# A nanobody against a Caulobacter STY0301 family protein

The target is a STY0301 family protein from Caulobacter, possibly a single domain of it.

Target sequence: MRRYLLSMIAVGTMMTATAAHAVQMSCPASQKSKALNAASLFDGPPEGMVELRPEEGKEKNGLLRTYWMLGDIHKAGRVPHLVCGYEDGGQVVMKLGKTVRACIRFVRTDKKGASSVFSVRCE

Starting nanobody, numbered sequentially like the target: DVQLVESGGGVVQPGGSLRLSCVASGYTVSRLTVGWYRQAPGKEREKVAHINIFGYAYYADSAKGRFTISRDESKNTVYLQMNSLRPEDTAAYYCRAETYKGLDDYWGQGTLVTVSS

Structure prediction before any mutation:
């Protein structure tokens, strides 16, 4: 959530970006000081469901992008759920409203070959 | 390099129970999607259940209400509790693990379950 219009006369320098018009959801980068390391999307509540297979994007410099298009889920009247996982096993589950059209999941592979999610952006 | 060792198969009467175990090594089980598949004689291998890295379980229709998949991270093990067993549950049962990237599949050797009166 970016902004509200502010009619305040208060003061100081307001370094505002006026604005993105798109609703944007993302996995928090950390939870209770533990880093994001996993994320998946579900076609509805995750209990009892198979997670959606993402489409593969490009890999460059150890960075793999994968993504989901959400339009068919919304058209079917279902609500996509993004599940974010953290190093301690903690989770955040977010419902994605109809204005969210896609999610991009960024995966990095370290020098030992271990892969983890470091960012998810939904637009 | 994930290795999977199944155990717990055997012969039981209809209505009986068995618990299958799948012990993983070479990878932390909480970073794997682990599932159970079965193959009856003359039939195609079919999925029974899985538990994903978030701990959410999926069950095939044939297993719902009778089978429970669970994970014990301290023992690096996934279990399939099978209750109310029927003759049609007779099959070789295989543990399968997928890494989070989904590029590598690992299979156990299988454990035989026979349900007979």
């Amino acid at each position: 959530m970016r902004r509200y219009l502010l009619s305040m006369i208060a003061v100081g320098t307001m370094m505002t970006a006026t604005a993105a018009h798109a609703v944007q959801m993302s996995c928090p980068a950390s939870q209770k000081s533990k880093a994001l390391n996993a994320a998946s999307l579900f076609d509805g509540p995750p209990e009892g469901m198979v997670e959606l297979r993402p489409e593969e994007g490009k890999e460059k410099n150890g960075l793999l992008r994968t993504y989901w298009m959400l339009g068919d889920i919304h058209k079917a009247g279902r609500v996509p759920h993004l599940v974010c996982g953290y190093e301690d096993g903690g989770q955040v589950v977010m419902k994605l409203g109809k204005t969210v059209r896609a999610c991009i999941r960024f995966v990095r592979t370290d020098k030992k070959g271990a892969s983890s999610v470091f960012s998810v952006r939904c637009e | 390099d994930v290795q999977l060792v199944e155990s717990g198969g055997g012969v039981v009467q209809p209505g009986g129970s068995l618990r299958l175990s799948c012990v993983a090594s070479g990878y932390t089980v909480s970073r794997l999607t682990v599932g159970w598949y079965r193959q009856a004689p003359g039939k195609e291998r079919e999925k029974v259940a899985h538990i994903n890295i978030f701990g959410y379980a999926y069950y095939a229709d044939s297993a719902k209400g009778r089978f429970t998949i669970s994970r014990d991270e301290s023992k690096n093990t996934v279990y399939l509790q099978m209750n109310s067993l029927r003759p049609e549950d007779t099959a070789a049962y295989y543990c399968r693990a997928e890494t989070y990237k989904g590029l590598d599949d690992y299979w156990g050797q299988g454990t035989l379950v026979t349900v007979s009166s």

All structures and outcomes here come from prediction, not from measurement.

## CDR2 and the patch around target Val83

The first candidate combines F54D, Y58R and Y100R. The binder's Phe54 lies against target Ala38, Ala39, Ser40, Val83 and Gln91, its Tyr58 against target Val50, and its Tyr100 against target Ala38, Arg105 and Val117. Predicted affinity decreases, and the starting design remains the running best. No reliable pose emerges. Putting charges in place of three rings probably spoils their packing, though the effects cannot be separated.

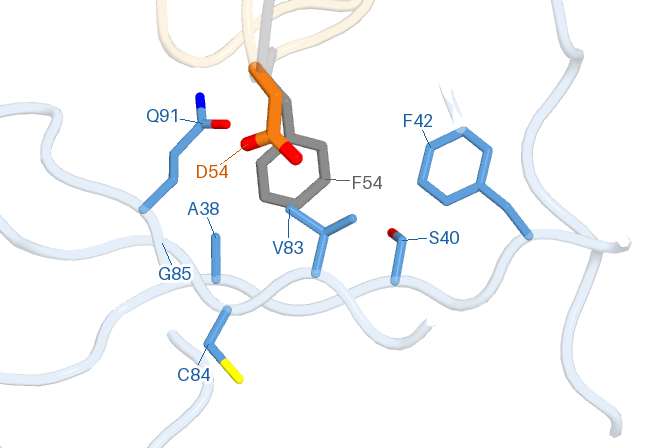
F54D overlaid on the earlier pose near target Ala38, Val83 and Gln91, with the old side chain gray, the new one orange and target residues blue. Dashes in these pictures mark polar contacts in a single prediction; some don't hold up in repeat predictions, and the text doesn't count them.

F54L alone replaces the ring on that Ala38 and Val83 patch with a branched aliphatic group. The modelled interaction gets stronger, making this the running best. Leu54 keeps most of the packing and a backbone hydrogen bond to target Gln91, while binder Asn52 gains a hydrogen bond to target Ser40 and binder Tyr56 reaches target Phe42. Although hydrogen bonds to target Gly48 and Arg105 are lost, the smaller side chain may let CDR2 settle better.

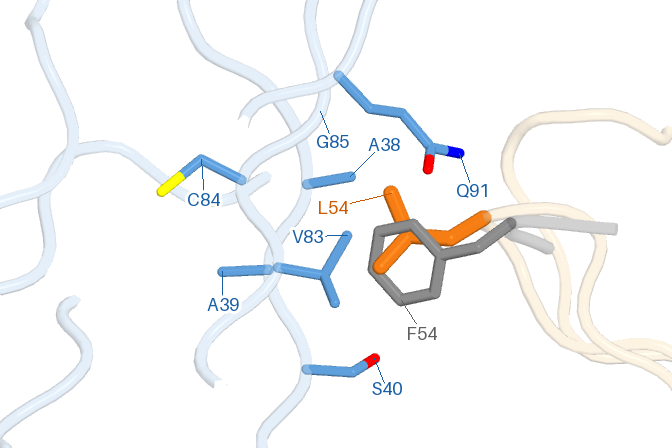
F54L among target Ala38, Ala39, Ser40, Val83 and Gln91.

## CDR1, CDR3 and their neighbors

Next come Y27K, A57L and G102P. Binder Tyr27 rests on target Gly113 and Ala114, whereas Ala57 only grazes target Gly48 and Met49, and Gly102 target Arg53. The candidate ranks higher and all three mutations carry forward. Pro102 packs against target Pro54, Glu56 and Thr66, Leu57 restores the backbone hydrogen bond to target Gly48, and Lys27 makes little contact. Proline may add surface and stiffen CDR3, but its contribution is not isolated.

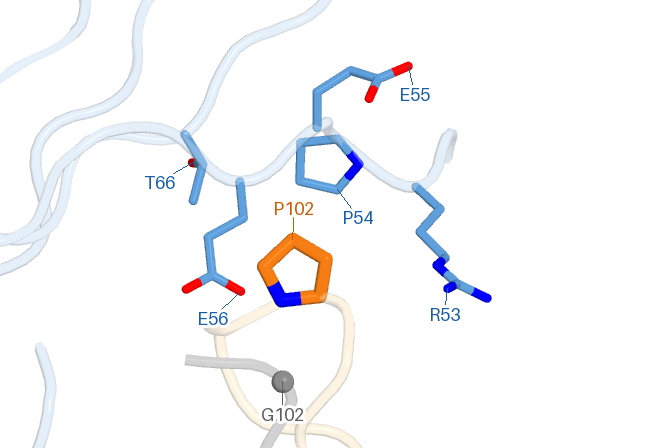
G102P near target Pro54, Glu56 and Thr66.

K27Y is then paired with K101E. Binder Lys27 skims target Gly113, and Lys101 forms a salt bridge with target Glu59 while touching Leu64. The pair is predicted to be highly damaging and is dropped. The complex cannot be modelled with confidence. Since tyrosine at 27 was compatible with earlier poses, repulsion between the new glutamate and target Glu59 is the likelier cause.

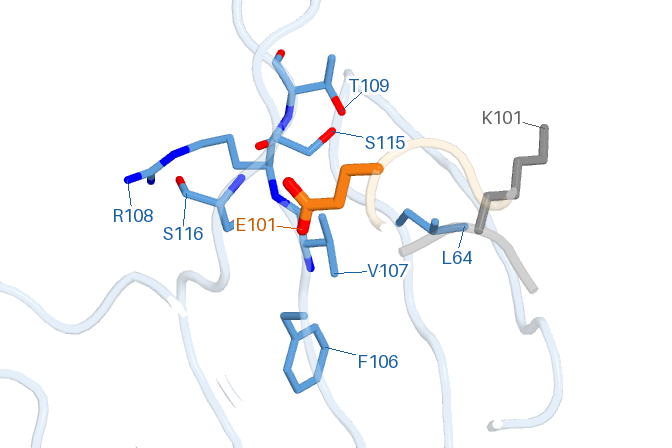
K101E overlaid on the earlier pose near target Leu64, Val107 and Thr109.

Another candidate changes that salt-bridging lysine through K101H and adds T99G, at a threonine with no lasting target contact. Predicted affinity increases, giving a new running best. His101 hydrogen-bonds to target Glu59, Gly99 brushes target Ser115, and binder Tyr100 recovers contacts with target Ala38 and Ala39, although Pro102 loses some packing. A full positive charge at 101 thus seems unnecessary, and glycine may help the loop adjust.

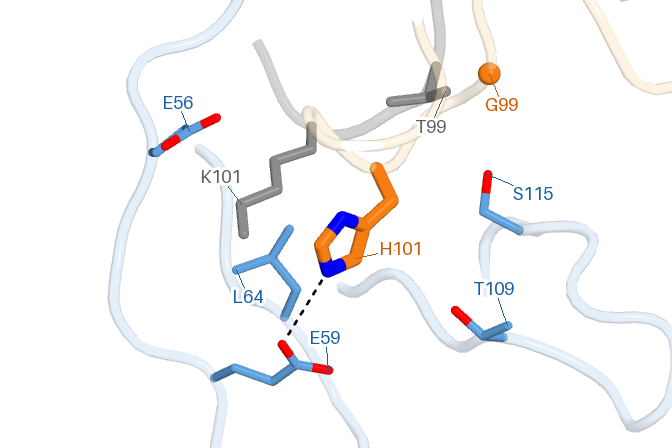
K101H and T99G with target Glu56, Glu59, Leu64 and Ser115.

R31H, N52K and L57M arrive together. Binder Asn52 hydrogen-bonds to target Ser40, while Arg31 lightly touches target Ser116, and Leu57 target Gly48 and Met49. The modelled interaction gets much weaker, so none is kept. Lys52 forms a salt bridge with target Glu51, but His31 and Met57 find no stable partner, and binder packing on target Val50 and Val83 is lost. The new ion pair may come at the cost of displacing CDR2.

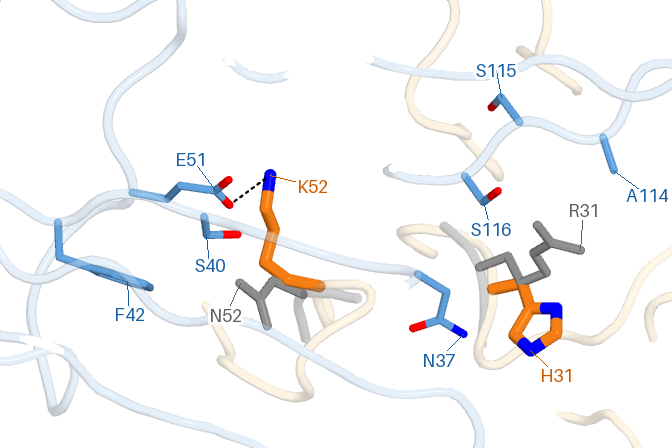
N52K and R31H with target Ser40, Glu51, Ser115 and Ser116.

The next pair is Y56Q and G99Y. Binder Tyr56 covers target Phe42, Pro46 and Val83 and hydrogen-bonds to Gln91, while Gly99 just reaches target Ser115. This candidate ranks far lower and is set aside. With no dependable pose, either lost aromatic packing or crowding at 99 could be responsible.

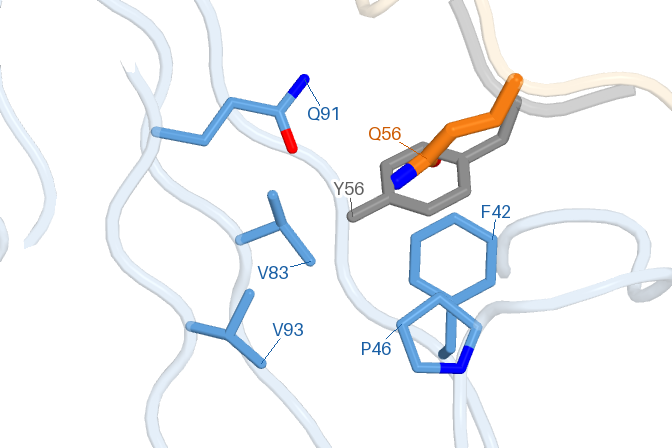
Y56Q overlaid on the earlier pose near target Phe42, Pro46, Val83 and Gln91.

K27N and T33L both alter CDR1, where Lys27 now hydrogen-bonds to the backbone of target Gly113 and Thr33 grazes target Glu51. The combination is computed to be favorable and becomes the running best. Asn27 only brushes target Ala114, but Leu33 packs on target Glu51, and binder Leu57 again bonds to the backbone of target Gly48. Leucine may profit from the nonpolar stem of the glutamate, though either mutation could contribute.

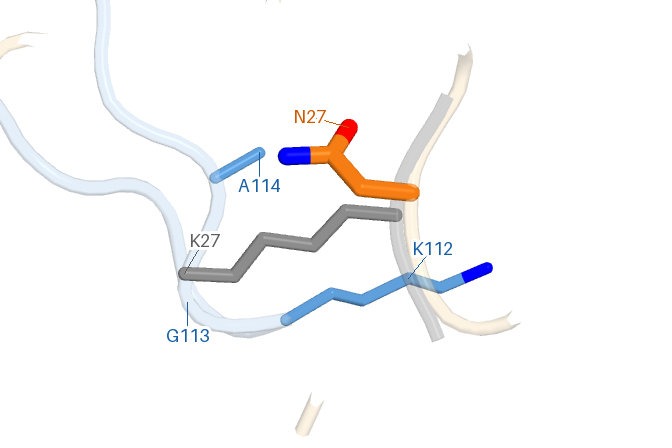
K27N beside target Lys112, Gly113 and Ala114.

N27W, R31Q and P102D follow. Binder Asn27 and Arg31 make glancing contacts around target Ala114, and Pro102 sits against target Glu56 and Leu64. Predicted affinity decreases sharply, and the running best stands. No credible pose is found. Aspartate beside target Glu56 could be repelled, but both CDR1 mutations are also suspects.

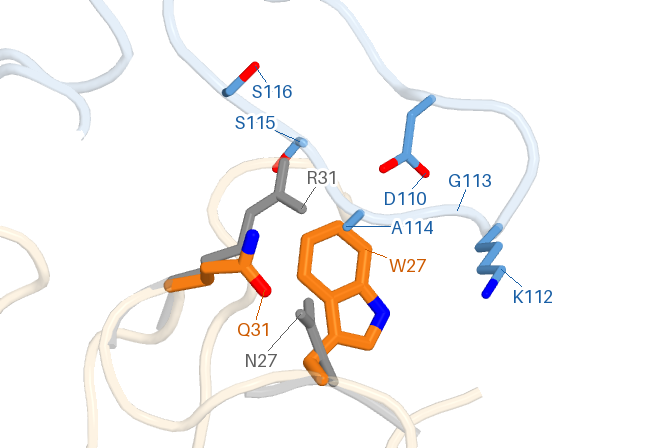
R31Q and N27W overlaid on the earlier pose near target Asp110, Gly113, Ala114 and Ser115.

## The target's Phe42, Glu51 and Ser115 regions

Y56Q now appears alone, replacing the ring that spans target Phe42, Pro46, Glu47 and Val83 and hydrogen-bonds to Gln91. It is computed to be strongly unfavorable and is discarded. Gln56 touches only target Phe42, binder Leu54 loses target Ala39 and Ser40, and the backbone bond to target Gly48 disappears. The broad ring apparently holds much of CDR2 in place, and this mutation could by itself account for the result with G99Y.

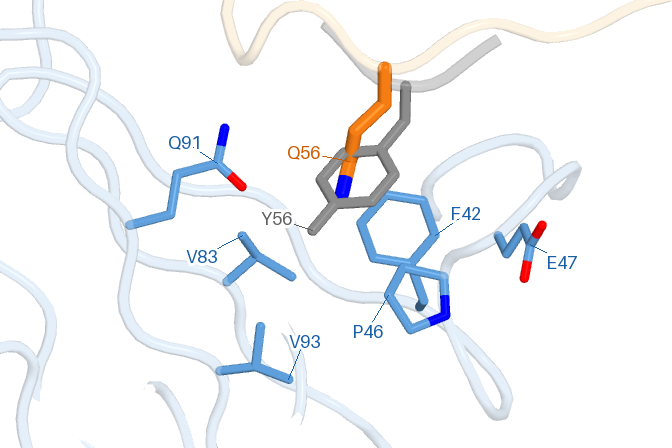
Y56Q among target Phe42, Pro46, Glu47, Val83 and Gln91.

L33R and P102R introduce positive charges where binder Leu33 meets target Glu51 and Pro102 meets target Glu56 and Leu64. The pair is predicted to be tolerated, with no clear gain, so the running best stays. Each arginine forms a salt bridge with its neighboring glutamate. However, Arg33 also approaches target Arg53, and binder Leu54 and Tyr100 lose contacts, which may cancel the benefit.

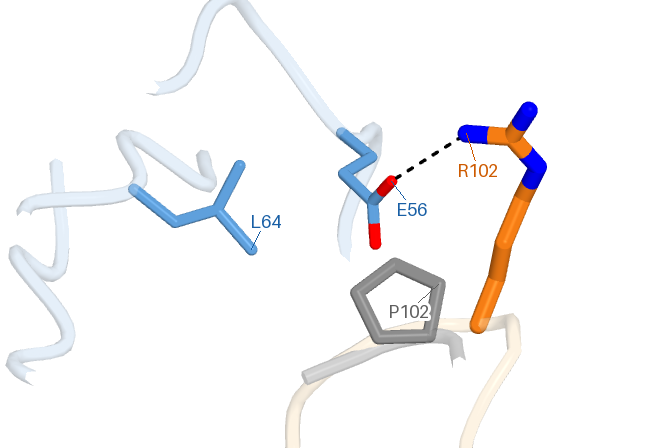
P102R with target Glu56 and Leu64.

R31V shortens a binder arginine that makes only light contact with target Asp110, Ala114, Ser115 and Ser116. The modelled interaction gets far weaker, and the arginine is retained. Val31 has no persistent contact, binder Tyr100 loses its hold on target Ser115, and the bond to target Gly48 goes too. The arginine's own contacts hardly explain so large an effect; it may support the neighboring loops or attract target Asp110.

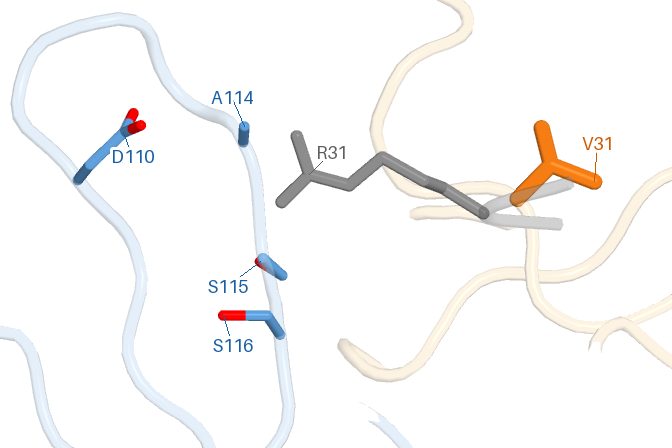
R31V near target Asp110, Ala114, Ser115 and Ser116.

R31I, Y56A and Y100G alter that same arginine, the ring over target Phe42 and Val83, and binder Tyr100. The last now contacts target Ala38, Arg105, Val107 and Ser115 through Val117, with hydrogen bonds to Ala39 and Ser115. The candidate ranks far lower and is rejected. It yields no trustworthy pose, plausibly because so much packing surface is removed at once.

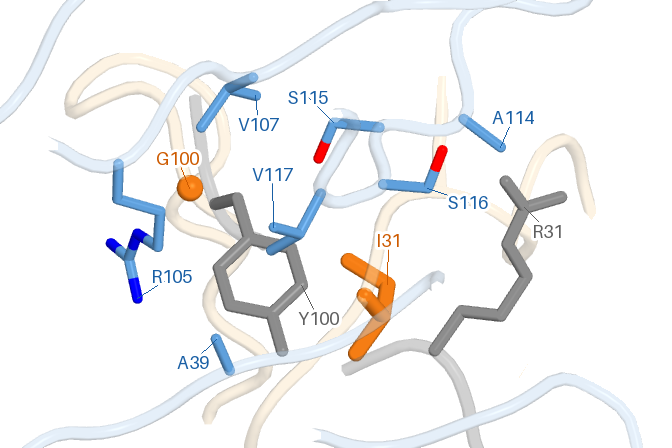
Y100G and R31I overlaid on the earlier pose near target Arg105, Val107, Ser115 and Val117.

## CDR2 and CDR3 on the target's strands

Consider L54V with G99R and H101N. Binder Leu54 covers the target's Ala38 and Val83 patch, Gly99 skims target Ser115, and His101 now touches target Leu64 and bonds through its backbone to Ser115. The set is predicted to be very damaging and goes no further. The pose is too uncertain to interpret, though valine may be too short or arginine too bulky.

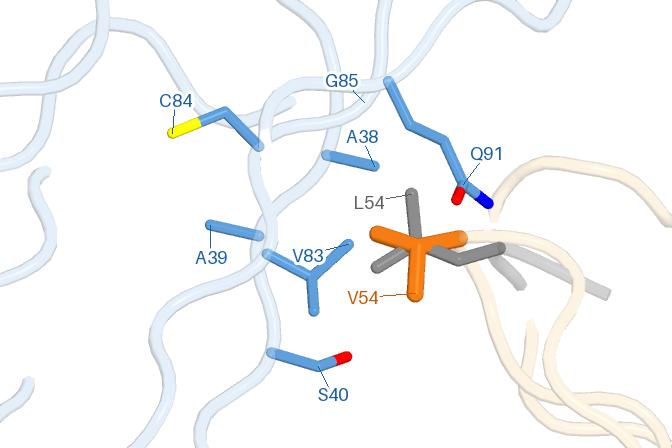
L54V overlaid on the earlier pose near target Ala38, Ser40, Val83 and Gln91.

N27L and Y100T change the binder's slight contact with target Ala114 and its extensive one around target Arg105 and Val117. Predicted affinity decreases greatly, leaving the running best in place. Thr100 still touches target Val107, Ser115 and Ser116 and makes a backbone bond to Arg105, but misses Ala38, Ala39 and Val117. Leu27 has no consistent partner. Threonine probably cannot span the strands as tyrosine does.

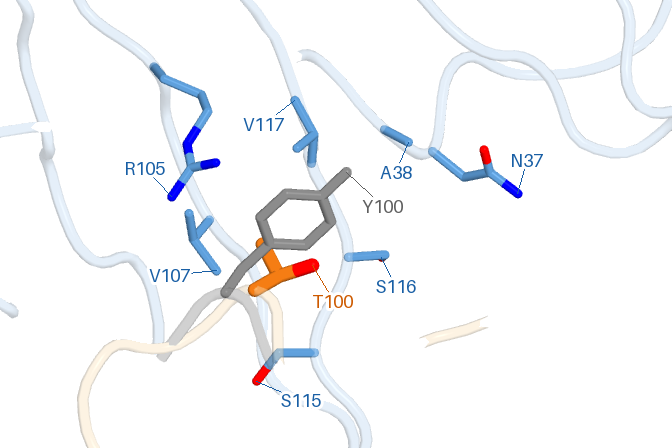
Y100T among target Ala38, Arg105, Val107, Ser115 and Val117.

L54T and Y56Q put polar groups at the two binder positions that share target Val83. They are computed to be highly unfavorable and are not adopted. No convincing pose remains. Y56Q already has a large effect alone, so this says little about threonine at 54.

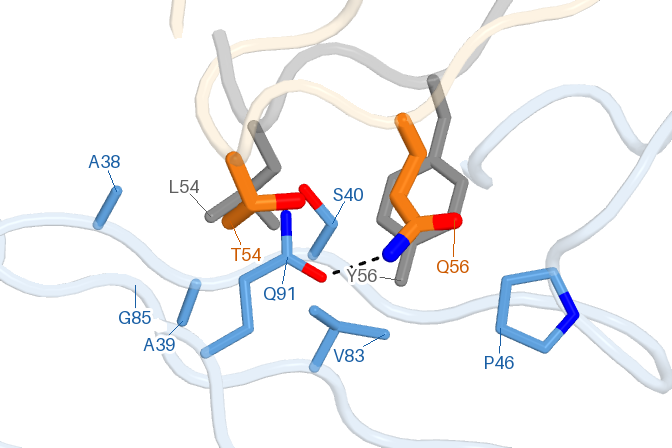
L54T and Y56Q near target Ala38, Pro46, Val83 and Gln91.

L54A and Y100H shrink the two binder side chains that meet at target Ala38. The modelled interaction gets much weaker, and both are left behind. His100 preserves many of the tyrosine's contacts, but Ala54 scarcely reaches target Val83 and Gln91, and binder Tyr56 loses target Phe42. This points toward underfilling at 54, without clearing the histidine.

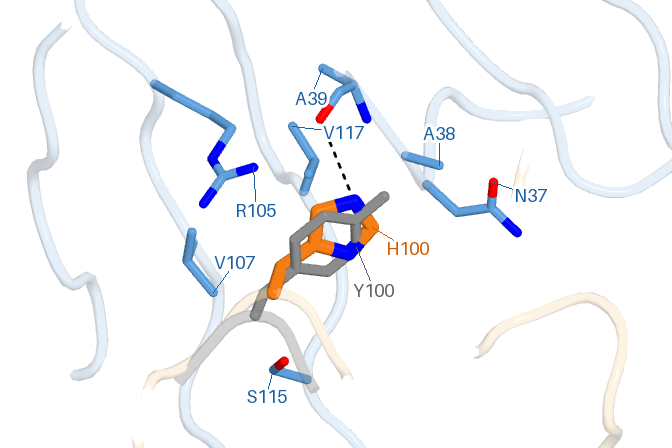
Y100H among target Ala38, Ala39, Arg105, Val107 and Val117.

In N52H with D104Y, binder Asn52 starts out hydrogen-bonded to target Ser40 and Glu51, and Asp104 to target Ser115. The candidate ranks much lower and is not kept. His52 retains both bonds, whereas Tyr104 trades its bond for packing on target Thr109 and Gly113. Binder Leu54 and Tyr100 also lose some packing. The larger side chains may shift the loops, but the contacts do not clearly explain the size of the drop.

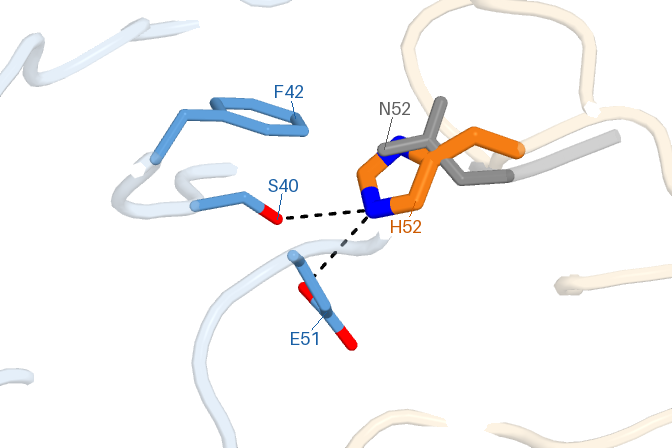
N52H with target Ser40, Phe42 and Glu51.

Y56N and P102L replace the binder's ring over target Phe42 and Pro46 and its proline against target Glu56 and Leu64. Predicted affinity decreases steeply, so the running best is unchanged. The binder has no well-defined pose. Asparagine probably covers too little of the patch, as glutamine does, leaving the effect of Leu102 unknown.

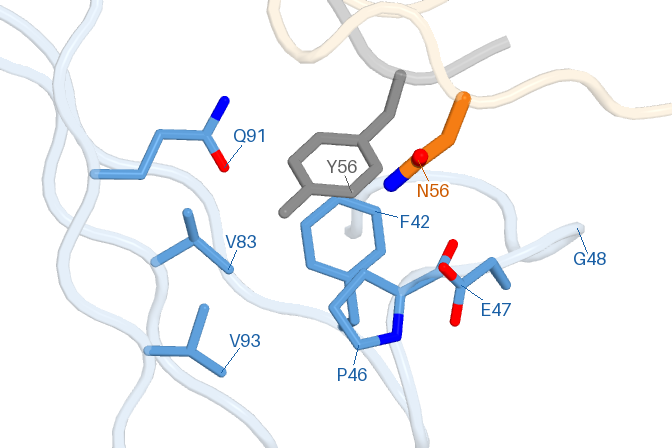
Y56N overlaid on the earlier pose near target Phe42, Pro46, Val83 and Gln91.

## The interface as a whole

The best design overall is the candidate that adds K27N and T33L. It differs from the start by Y27N, T33L, F54L, A57L, T99G, K101H and G102P, and ranks far higher, with a confidently predicted interface.

Final sequence: DVQLVESGGGVVQPGGSLRLSCVASGNTVSRLLVGWYRQAPGKEREKVAHINILGYLYYADSAKGRFTISRDESKNTVYLQMNSLRPEDTAAYYCRAEGYHPLDDYWGQGTLVTVSS

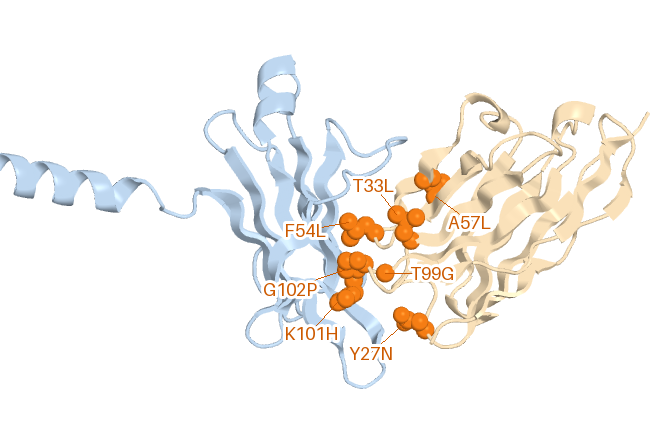
The final complex, with the target pale blue, the binder pale orange and side chains that differ from the start as orange spheres.

The predictions favor leucine over phenylalanine at binder position 54, on the target's Ala38 and Val83 patch, and tyrosine at 56, across target Phe42 and Pro46. They also favor keeping Arg31 despite its light contacts. Single mutations support these three preferences.

Less direct evidence favors a large aromatic residue at binder position 100, spanning target Ala38, Arg105 and Val117, and compact hydrogen-bonding residues at 52 and 104. Binder Leu33 packs on target Glu51, His50 and Tyr58 cover target Val50, and the backbone at 57 pairs with target Gly48. In CDR3, Gly99, His101 and Pro102 suit the modelled pose.

The predictions argue against small or polar replacements for binder Tyr56 and, more tentatively, against shrinking Leu54 or placing acids at 101 and 102, near target Glu59 and Glu56. Added salt bridges bring no predicted gain in the candidates that make them, so preserving the packing of CDR2 and CDR3 comes first.